Researcher: The binder covers a mostly helical surface where exposed phenylalanines and other nonpolar side chains lie among charged ones. It belongs to an Apea-like HEPN domain-containing protein from Enterobacteriaceae.

The target sequence is: MSEQDVGPARTPVEPLDAFVEPDFIALLCGIDPKSVMNFFFYFSRFEHALKIKNYKKLDRTRRYIVGADWNAFVSALNIPYPSGSDKIDEAVSFICTNPVKRQKENLTWEDAVPITQASFNYALLEVPKIRNNLFHGGKYKRPDKVRDTQLLNYSVVLIKACLHGDASLYREFLNTGK

The starting minibinder, 77 residues long, is: SEEKLMQEFIKEVARLLKETEAKAKAAGENVTGRDIAERMYANTDNPTAKSFLSGLIDDAPDPGDILATIAFFASFS

Backbone model:
Amino acid sequence: MSEQDVGPARTPVEPLDAFVEPDFIALLCGIDPKSVMNFFFYFSRFEHALKIKNYKKLDRTRRYIVGADWNAFVSALNIPYPSGSDKIDEAVSFICTNPVKRQKENLTWEDAVPITQASFNYALLEVPKIRNNLFHGGKYKRPDKVRDTQLLNYSVVLIKACLHGDASLYREFLNTGK
Amino acid sequence: SEEKLMQEFIKEVARLLKETEAKAKAAGENVTGRDIAERMYANTDNPTAKSFLSGLIDDAPDPGDILATIAFFASFS
């Protein structure tokens, strides 16, 4: 390996990791990269569509949008569980029984949602928590990369279910402004 | 199509990263990953890229994680 391949950055003042080979697999804890890409795309477009449809959170001053209002959207949602789709029901069941752990370390997430309490709405409210864990992925270590990949893929299933059930929302999801 | 929107998103992130880094470098500026993300956000009207970048700016605590995530997505271009 030549010193040129690893070596001299032009200046040490540039904080860009582009001159260092980042280990994205380590940062993602081994989660499938294509699933991550697909999830971020759907999540980003979905949040955009939510904000356009006025499911938006405002700051204390009510002047600035600070995010999508997932609770307001979910509260208006009428997708049942069981939904009539095995694919949707599988996604809901998996997410409800594998909640993302954001509890303090001394409190494990021991209480999986019993199947009788599972709902589309509960599962959908886990999706933004899944996104937040992914932004902090390297610091919130999970040893089961298959499980974490499945959470991302099932989250996309739930987003798609919302889009297919709401033509106006799906139109905004696809709208490029042109 | 969703595939076309995804391809456009990836290409836009790659373009923004390249242009923003080049401008900072030409100006001799010290920049963080957060600075890069904020400038990319200001210089795109692609809604997918805006939502993606605003999420990184607001929710990622470490500027290194921000830049690594952006570079990861740009690598698919």

How are its variants judged?

Modeller: Structures and effects alike are computed, not measured, with each effect resting on how a predicted interface is rated. Every round alters the baseline, the best binder so far, and is compared with it.

Researcher: The first round pairs K25R in helix 1 with A60G in a loop. What happens?

Modeller: Predicted affinity is far lower. K25 has no lasting target contact and A60 only grazes target H136, yet the variant cannot be placed reliably. Glycine may loosen the loop, but neither substitution is tested alone.

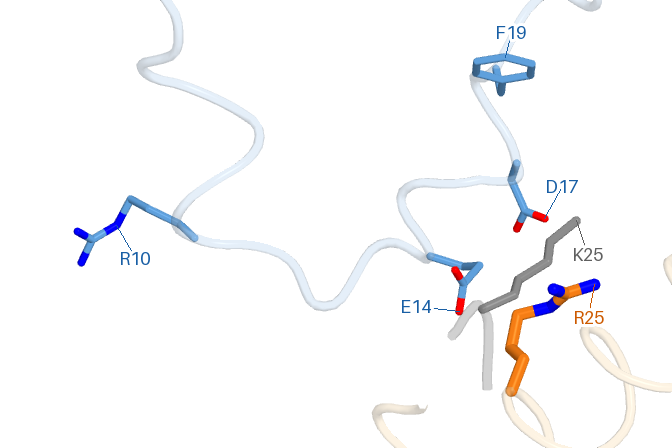
K25R is shown with the old side chain gray, the new one orange, and target R10, E14, D17 and F19 blue. The close-ups each come from a single predicted structure, whose polar contacts are dashed; the text counts only contacts that most of the models share.

Researcher: What about I10E, in helix 1?

Modeller: It ranks far lower. I10 rests against target M37, and with glutamate no dependable binding arrangement emerges. A charge is probably a poor partner for that nonpolar side chain.

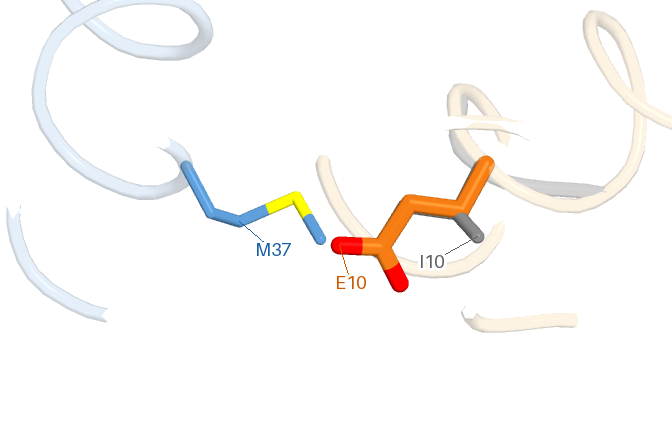
I10E is overlaid on the earlier pose beside target M37.

Researcher: And L5E in helix 1 with D65T in helix 4?

Modeller: The pair is computed to be very unfavorable. L5 lies against target F41 and L174, while D65 forms a salt bridge with target K139. The variant's placement is uncertain, and losing either the nonpolar packing or the charge pair could be responsible.

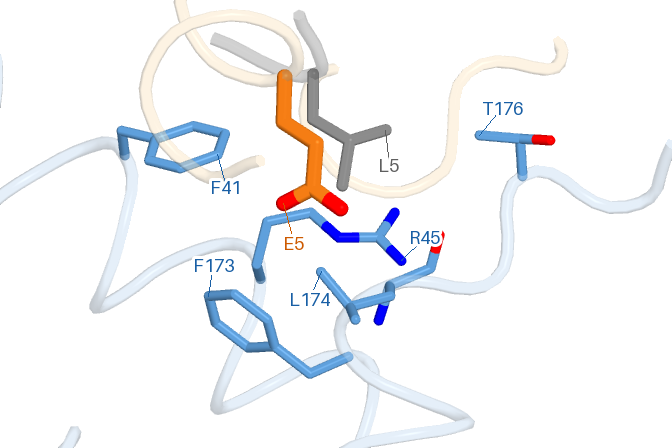
L5E is overlaid on the earlier pose near target F41, R45 and L174.

Researcher: How does G55Y, in helix 3, fare?

Modeller: The predicted effect is strongly negative. G55 sits just within reach of target R131 and F135, and the tyrosine variant finds no clear position. There may be too little room for a ring.

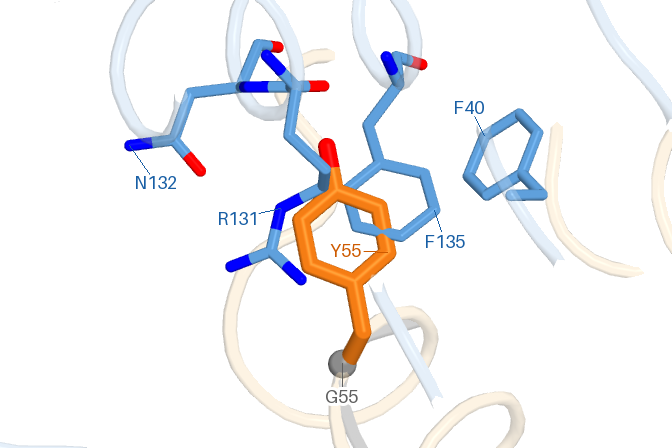
G55Y is overlaid on the earlier pose among target F40, R131, N132 and F135.

Researcher: And L56R, next door?

Modeller: It is predicted to be highly deleterious, so the starting design remains the baseline. L56 leans on target F135, whereas arginine leaves the complex poorly defined. That aromatic surface seems to prefer an uncharged hydrocarbon partner.

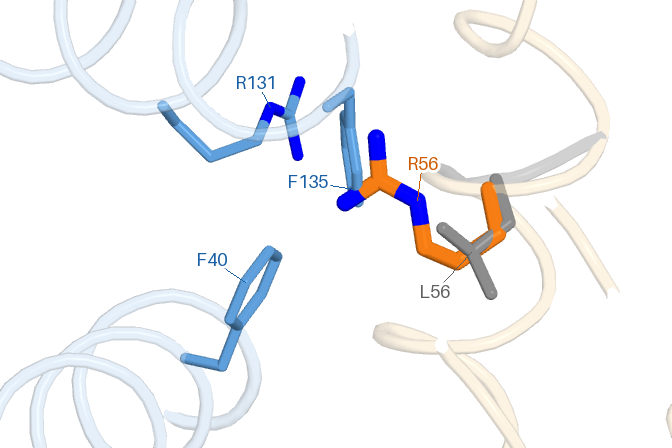
L56R is overlaid on the earlier pose near target F40, R131 and F135.

Researcher: What does F72L do in helix 4?

Modeller: Predicted affinity is far higher, and F72L enters the baseline. The phenylalanine touches target L28, P33 and V36, while the leucine meets target F24. Elsewhere, binder N30, D59 and A60 gain contacts with target P15, N132 and F135, respectively. A smaller nonpolar side chain may let the whole binder settle better.

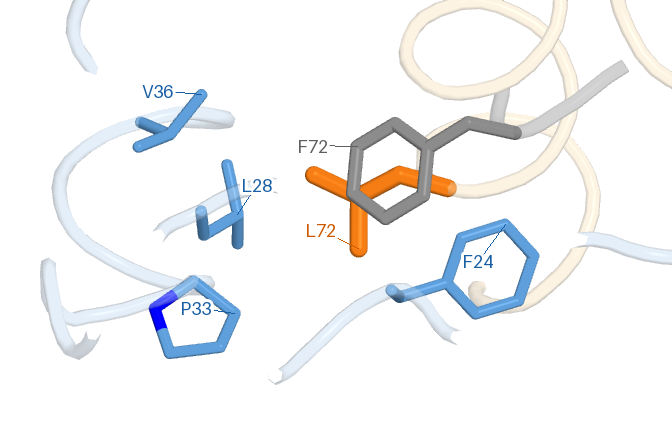
F72L is shown with target F24, L28, P33 and V36.

Researcher: What does G55Y do on this baseline?

Modeller: It ranks far lower. Where glycine only brushes target R131 and F135, tyrosine lies against target F40 and S44 and hydrogen-bonds to target E47 and R131. However, the binder sits differently. The ring plausibly forces it out of a better arrangement, so extra contacts at one residue need not help the whole.

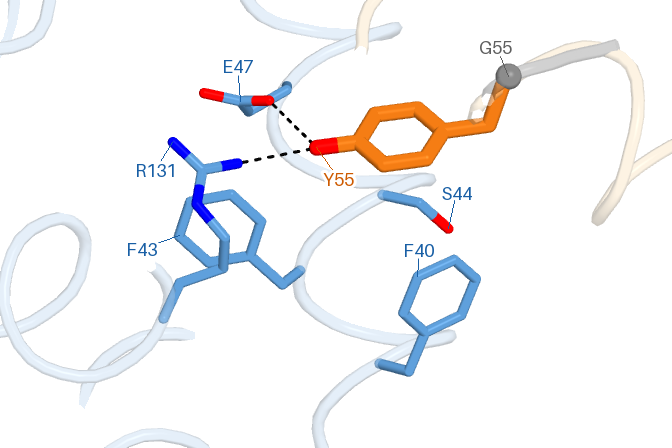
G55Y is shown near target F40, S44, E47 and R131, with the old binder laid onto the new pose.

Researcher: And L56K, in helix 3?

Modeller: This is computed to be strongly unfavorable. Leucine's contact with target F135 gives way to an unresolved placement. Lysine and arginine fare alike, suggesting that a long aliphatic stem cannot replace leucine here when it ends in a positive charge.

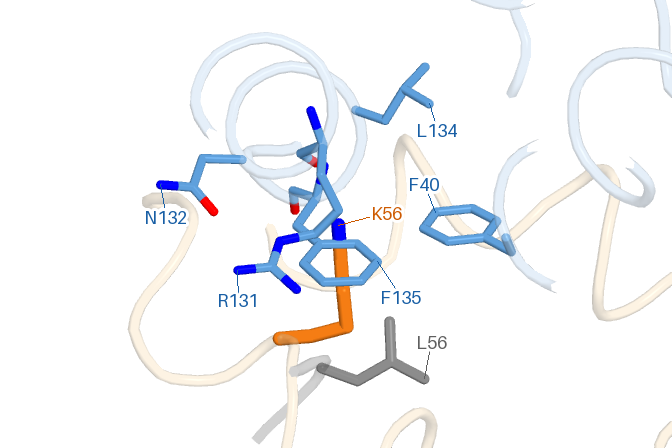
L56K is overlaid on the earlier pose beside target F40, R131 and F135.

Researcher: What comes of F73V, in helix 4?

Modeller: The predicted effect is large and positive, and V73 is carried forward with L72. F73 presses on target M37 and F40, whereas valine scarcely reaches M37. Binder L72 moves from target F24 to L28, and binder L5 and T48 gain target R45 and S44, respectively, while contacts with target P15 and P22 disappear. Less bulk probably lets neighboring residues seat better.

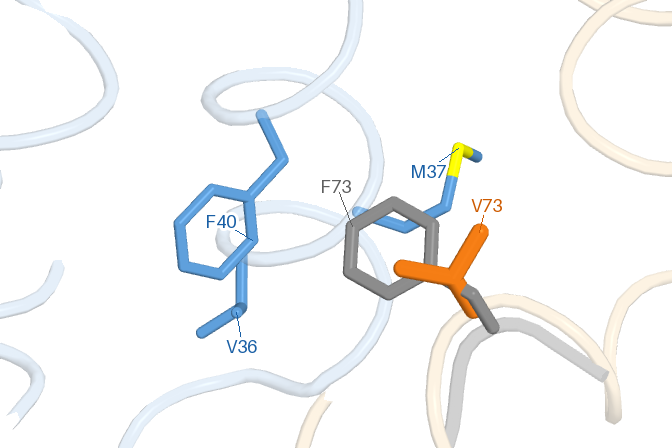
F73V is shown with target V36, M37 and F40.

Researcher: What if L72F now restores the phenylalanine?

Modeller: Predicted affinity is much lower, so leucine stays. L72 now nestles among target L28, P33 and V36, and with the ring restored the docking is unreliable. Leucine is favored beside either F73 or V73, which suggests that this nonpolar patch is selective about size or shape.

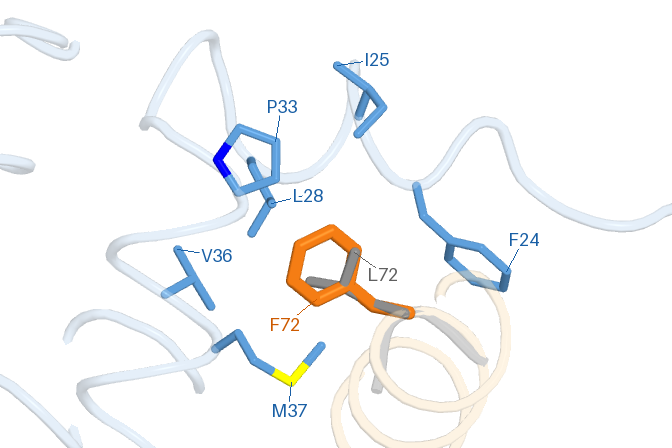
L72F is shown among target F24, L28, P33 and V36.

Researcher: How about D59F, in helix 3?

Modeller: It is predicted to be severely deleterious. D59 makes a salt bridge with target R131 and touches target N132 and F135, while the variant has no trustworthy pose. Phenylalanine apparently cannot make up for the lost charge pair, even with an aromatic neighbor available.

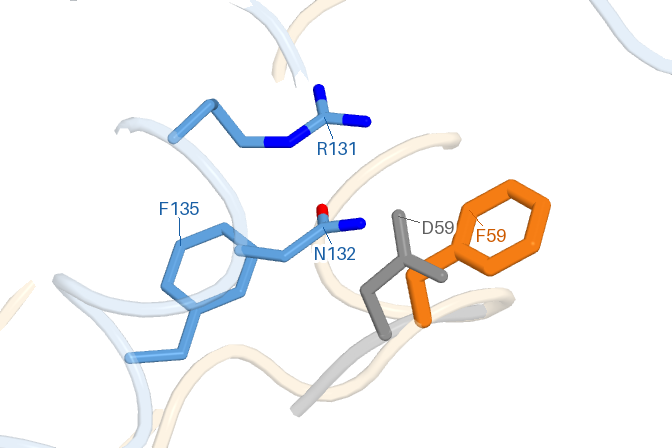
D59F is overlaid on the earlier pose near target R131, N132 and F135.

Researcher: The next round combines G28R in a loop with T48E in helix 3. What is the result?

Modeller: The variant ranks far lower. G28 makes no steady contact, but T48 fits against target F41, S44 and R45 and hydrogen-bonds to that arginine. No convincing complex remains after the change. Glutamate may be too long for the spot despite the nearby positive charge, though G28R could also contribute.

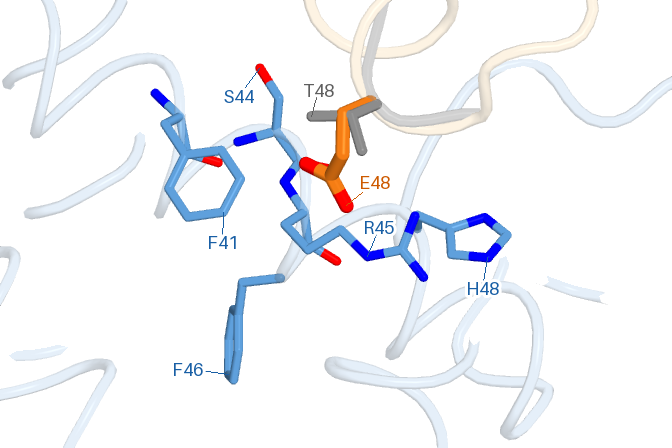
T48E is overlaid on the earlier pose among target F41, S44 and R45.

Researcher: And D58H in helix 3 with A71K in helix 4?

Modeller: Together they are computed to be favorable, and both join the baseline. D58 has no regular partner, whereas histidine reaches target V66. A71 touches target F24, but lysine holds no stable contact. Binder D59 adds packing against target R131, and binder D65 replaces it against target F135. The new histidine contact may explain the gain, but the two effects cannot be separated here.

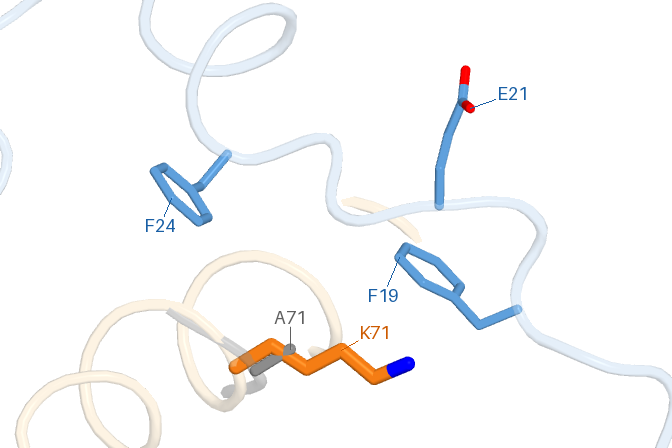
A71K is shown with target F19, E21 and F24.

Researcher: Then what does H58N do?

Modeller: It is predicted to be neutral, and H58 stays. Asparagine only skims target V66, so the histidine's closer packing seems dispensable. The previous gain might instead reflect removing the aspartate's charge, adding K71, or both.

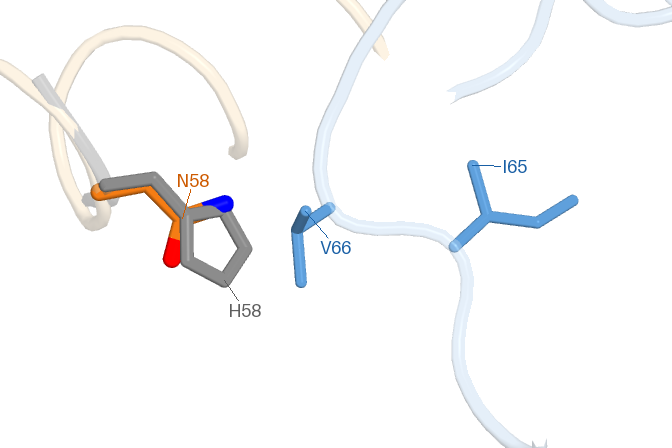
H58N is shown beside target I65 and V66.

Researcher: What about P47I, in helix 3?

Modeller: It ranks about level, leaving the baseline unchanged. Isoleucine keeps proline's contact with target H48 and adds target T176. The binder shifts, however, and its L5 and T48 lose packing against target R45 and S44, respectively. The gains and losses may cancel.

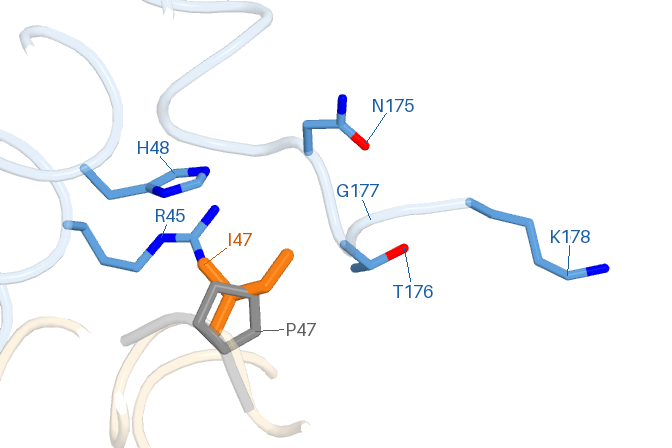
P47I is shown with target R45, H48 and T176.

Researcher: And E38S in helix 2 with S51A in helix 3?

Modeller: Predicted affinity is essentially unchanged, and neither is kept. Binder position 38 has no persistent contact in either form. Alanine still rests on target S44 but lacks serine's hydrogen bond to that residue's backbone. The bond seems to add little, unless E38S offsets its loss.

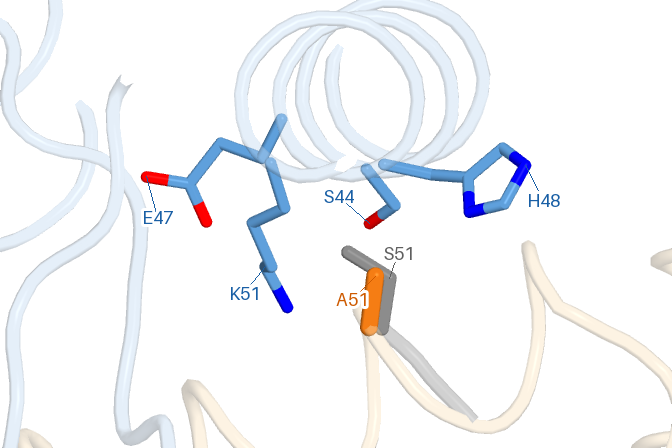
S51A is shown with target S44, E47, H48 and K51.

Researcher: How does M6V, in helix 1, compare?

Modeller: The predicted effect is negligible, and M6 remains. Both side chains contact target M37 and F41, so a shorter nonpolar residue appears sufficient.

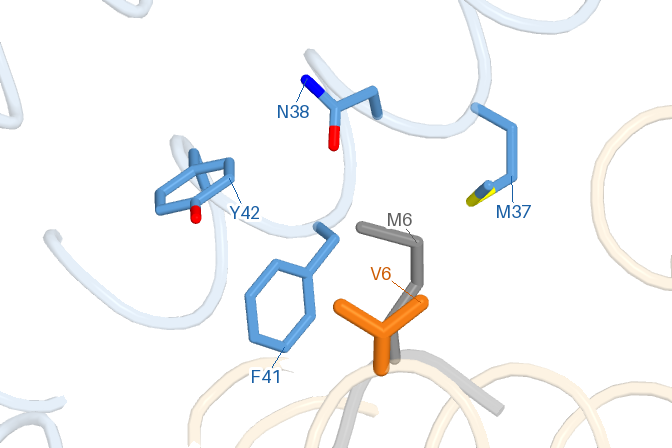
M6V is shown near target M37, N38, F41 and Y42.

Researcher: And T48R, in helix 3?

Modeller: It is computed to be very unfavorable. Threonine's hydrogen bond and fit against target F41, S44 and R45 give way to an uncertain placement. Arginine could repel target R45, but since the variant carrying glutamate also ranks far lower, crowding or the loss of threonine's interactions would better explain both.

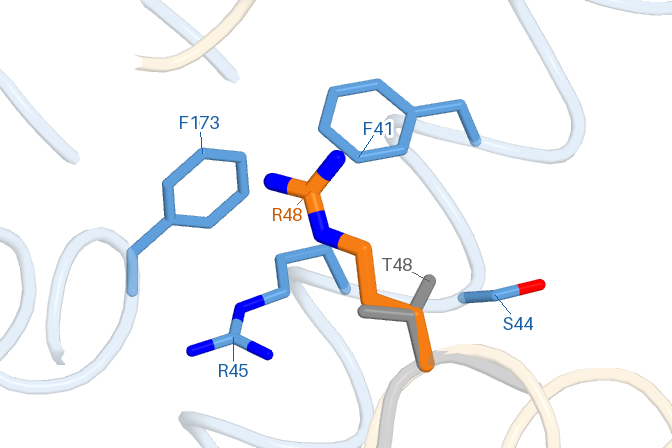
T48R is overlaid on the earlier pose near target F41, S44, R45 and F173.

Researcher: Which design ranks highest overall?

Modeller: The one carrying D58H, A71K, F72L and F73V, with predicted affinity far higher than at the start.

Its sequence is: SEEKLMQEFIKEVARLLKETEAKAKAAGENVTGRDIAERMYANTDNPTAKSFLSGLIHDAPDPGDILATIKLVASFS

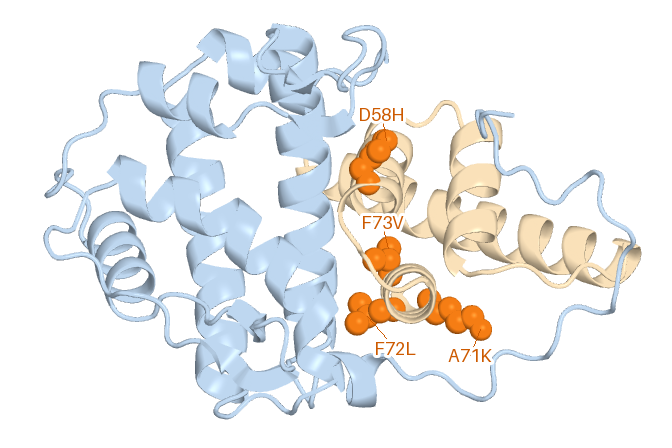
The whole final complex is shown with the target pale blue, the binder pale orange, and side chains that differ from the start as orange spheres.

Researcher: What does this target want from a binder?

Modeller: The predictions favor nonpolar side chains over the target's nonpolar surface: binder I10 on target M37, L56 on target F135, and probably L5 on target F41 and L174. In helix 4 they favor moderate size, with leucine at 72 and valine at 73 each well ahead of phenylalanine. Among polar residues, they favor D59 paired with target R131 and a compact T48 hydrogen-bonded to target R45.

Binder positions 6, 47 and 58 tolerate valine, isoleucine and asparagine, respectively, and S51A is tolerated alongside E38S. The predictions argue against glutamate at binder position 10, positive charge at 56, long charged side chains at 48, and aromatic rings at 55, 59, 72 or 73.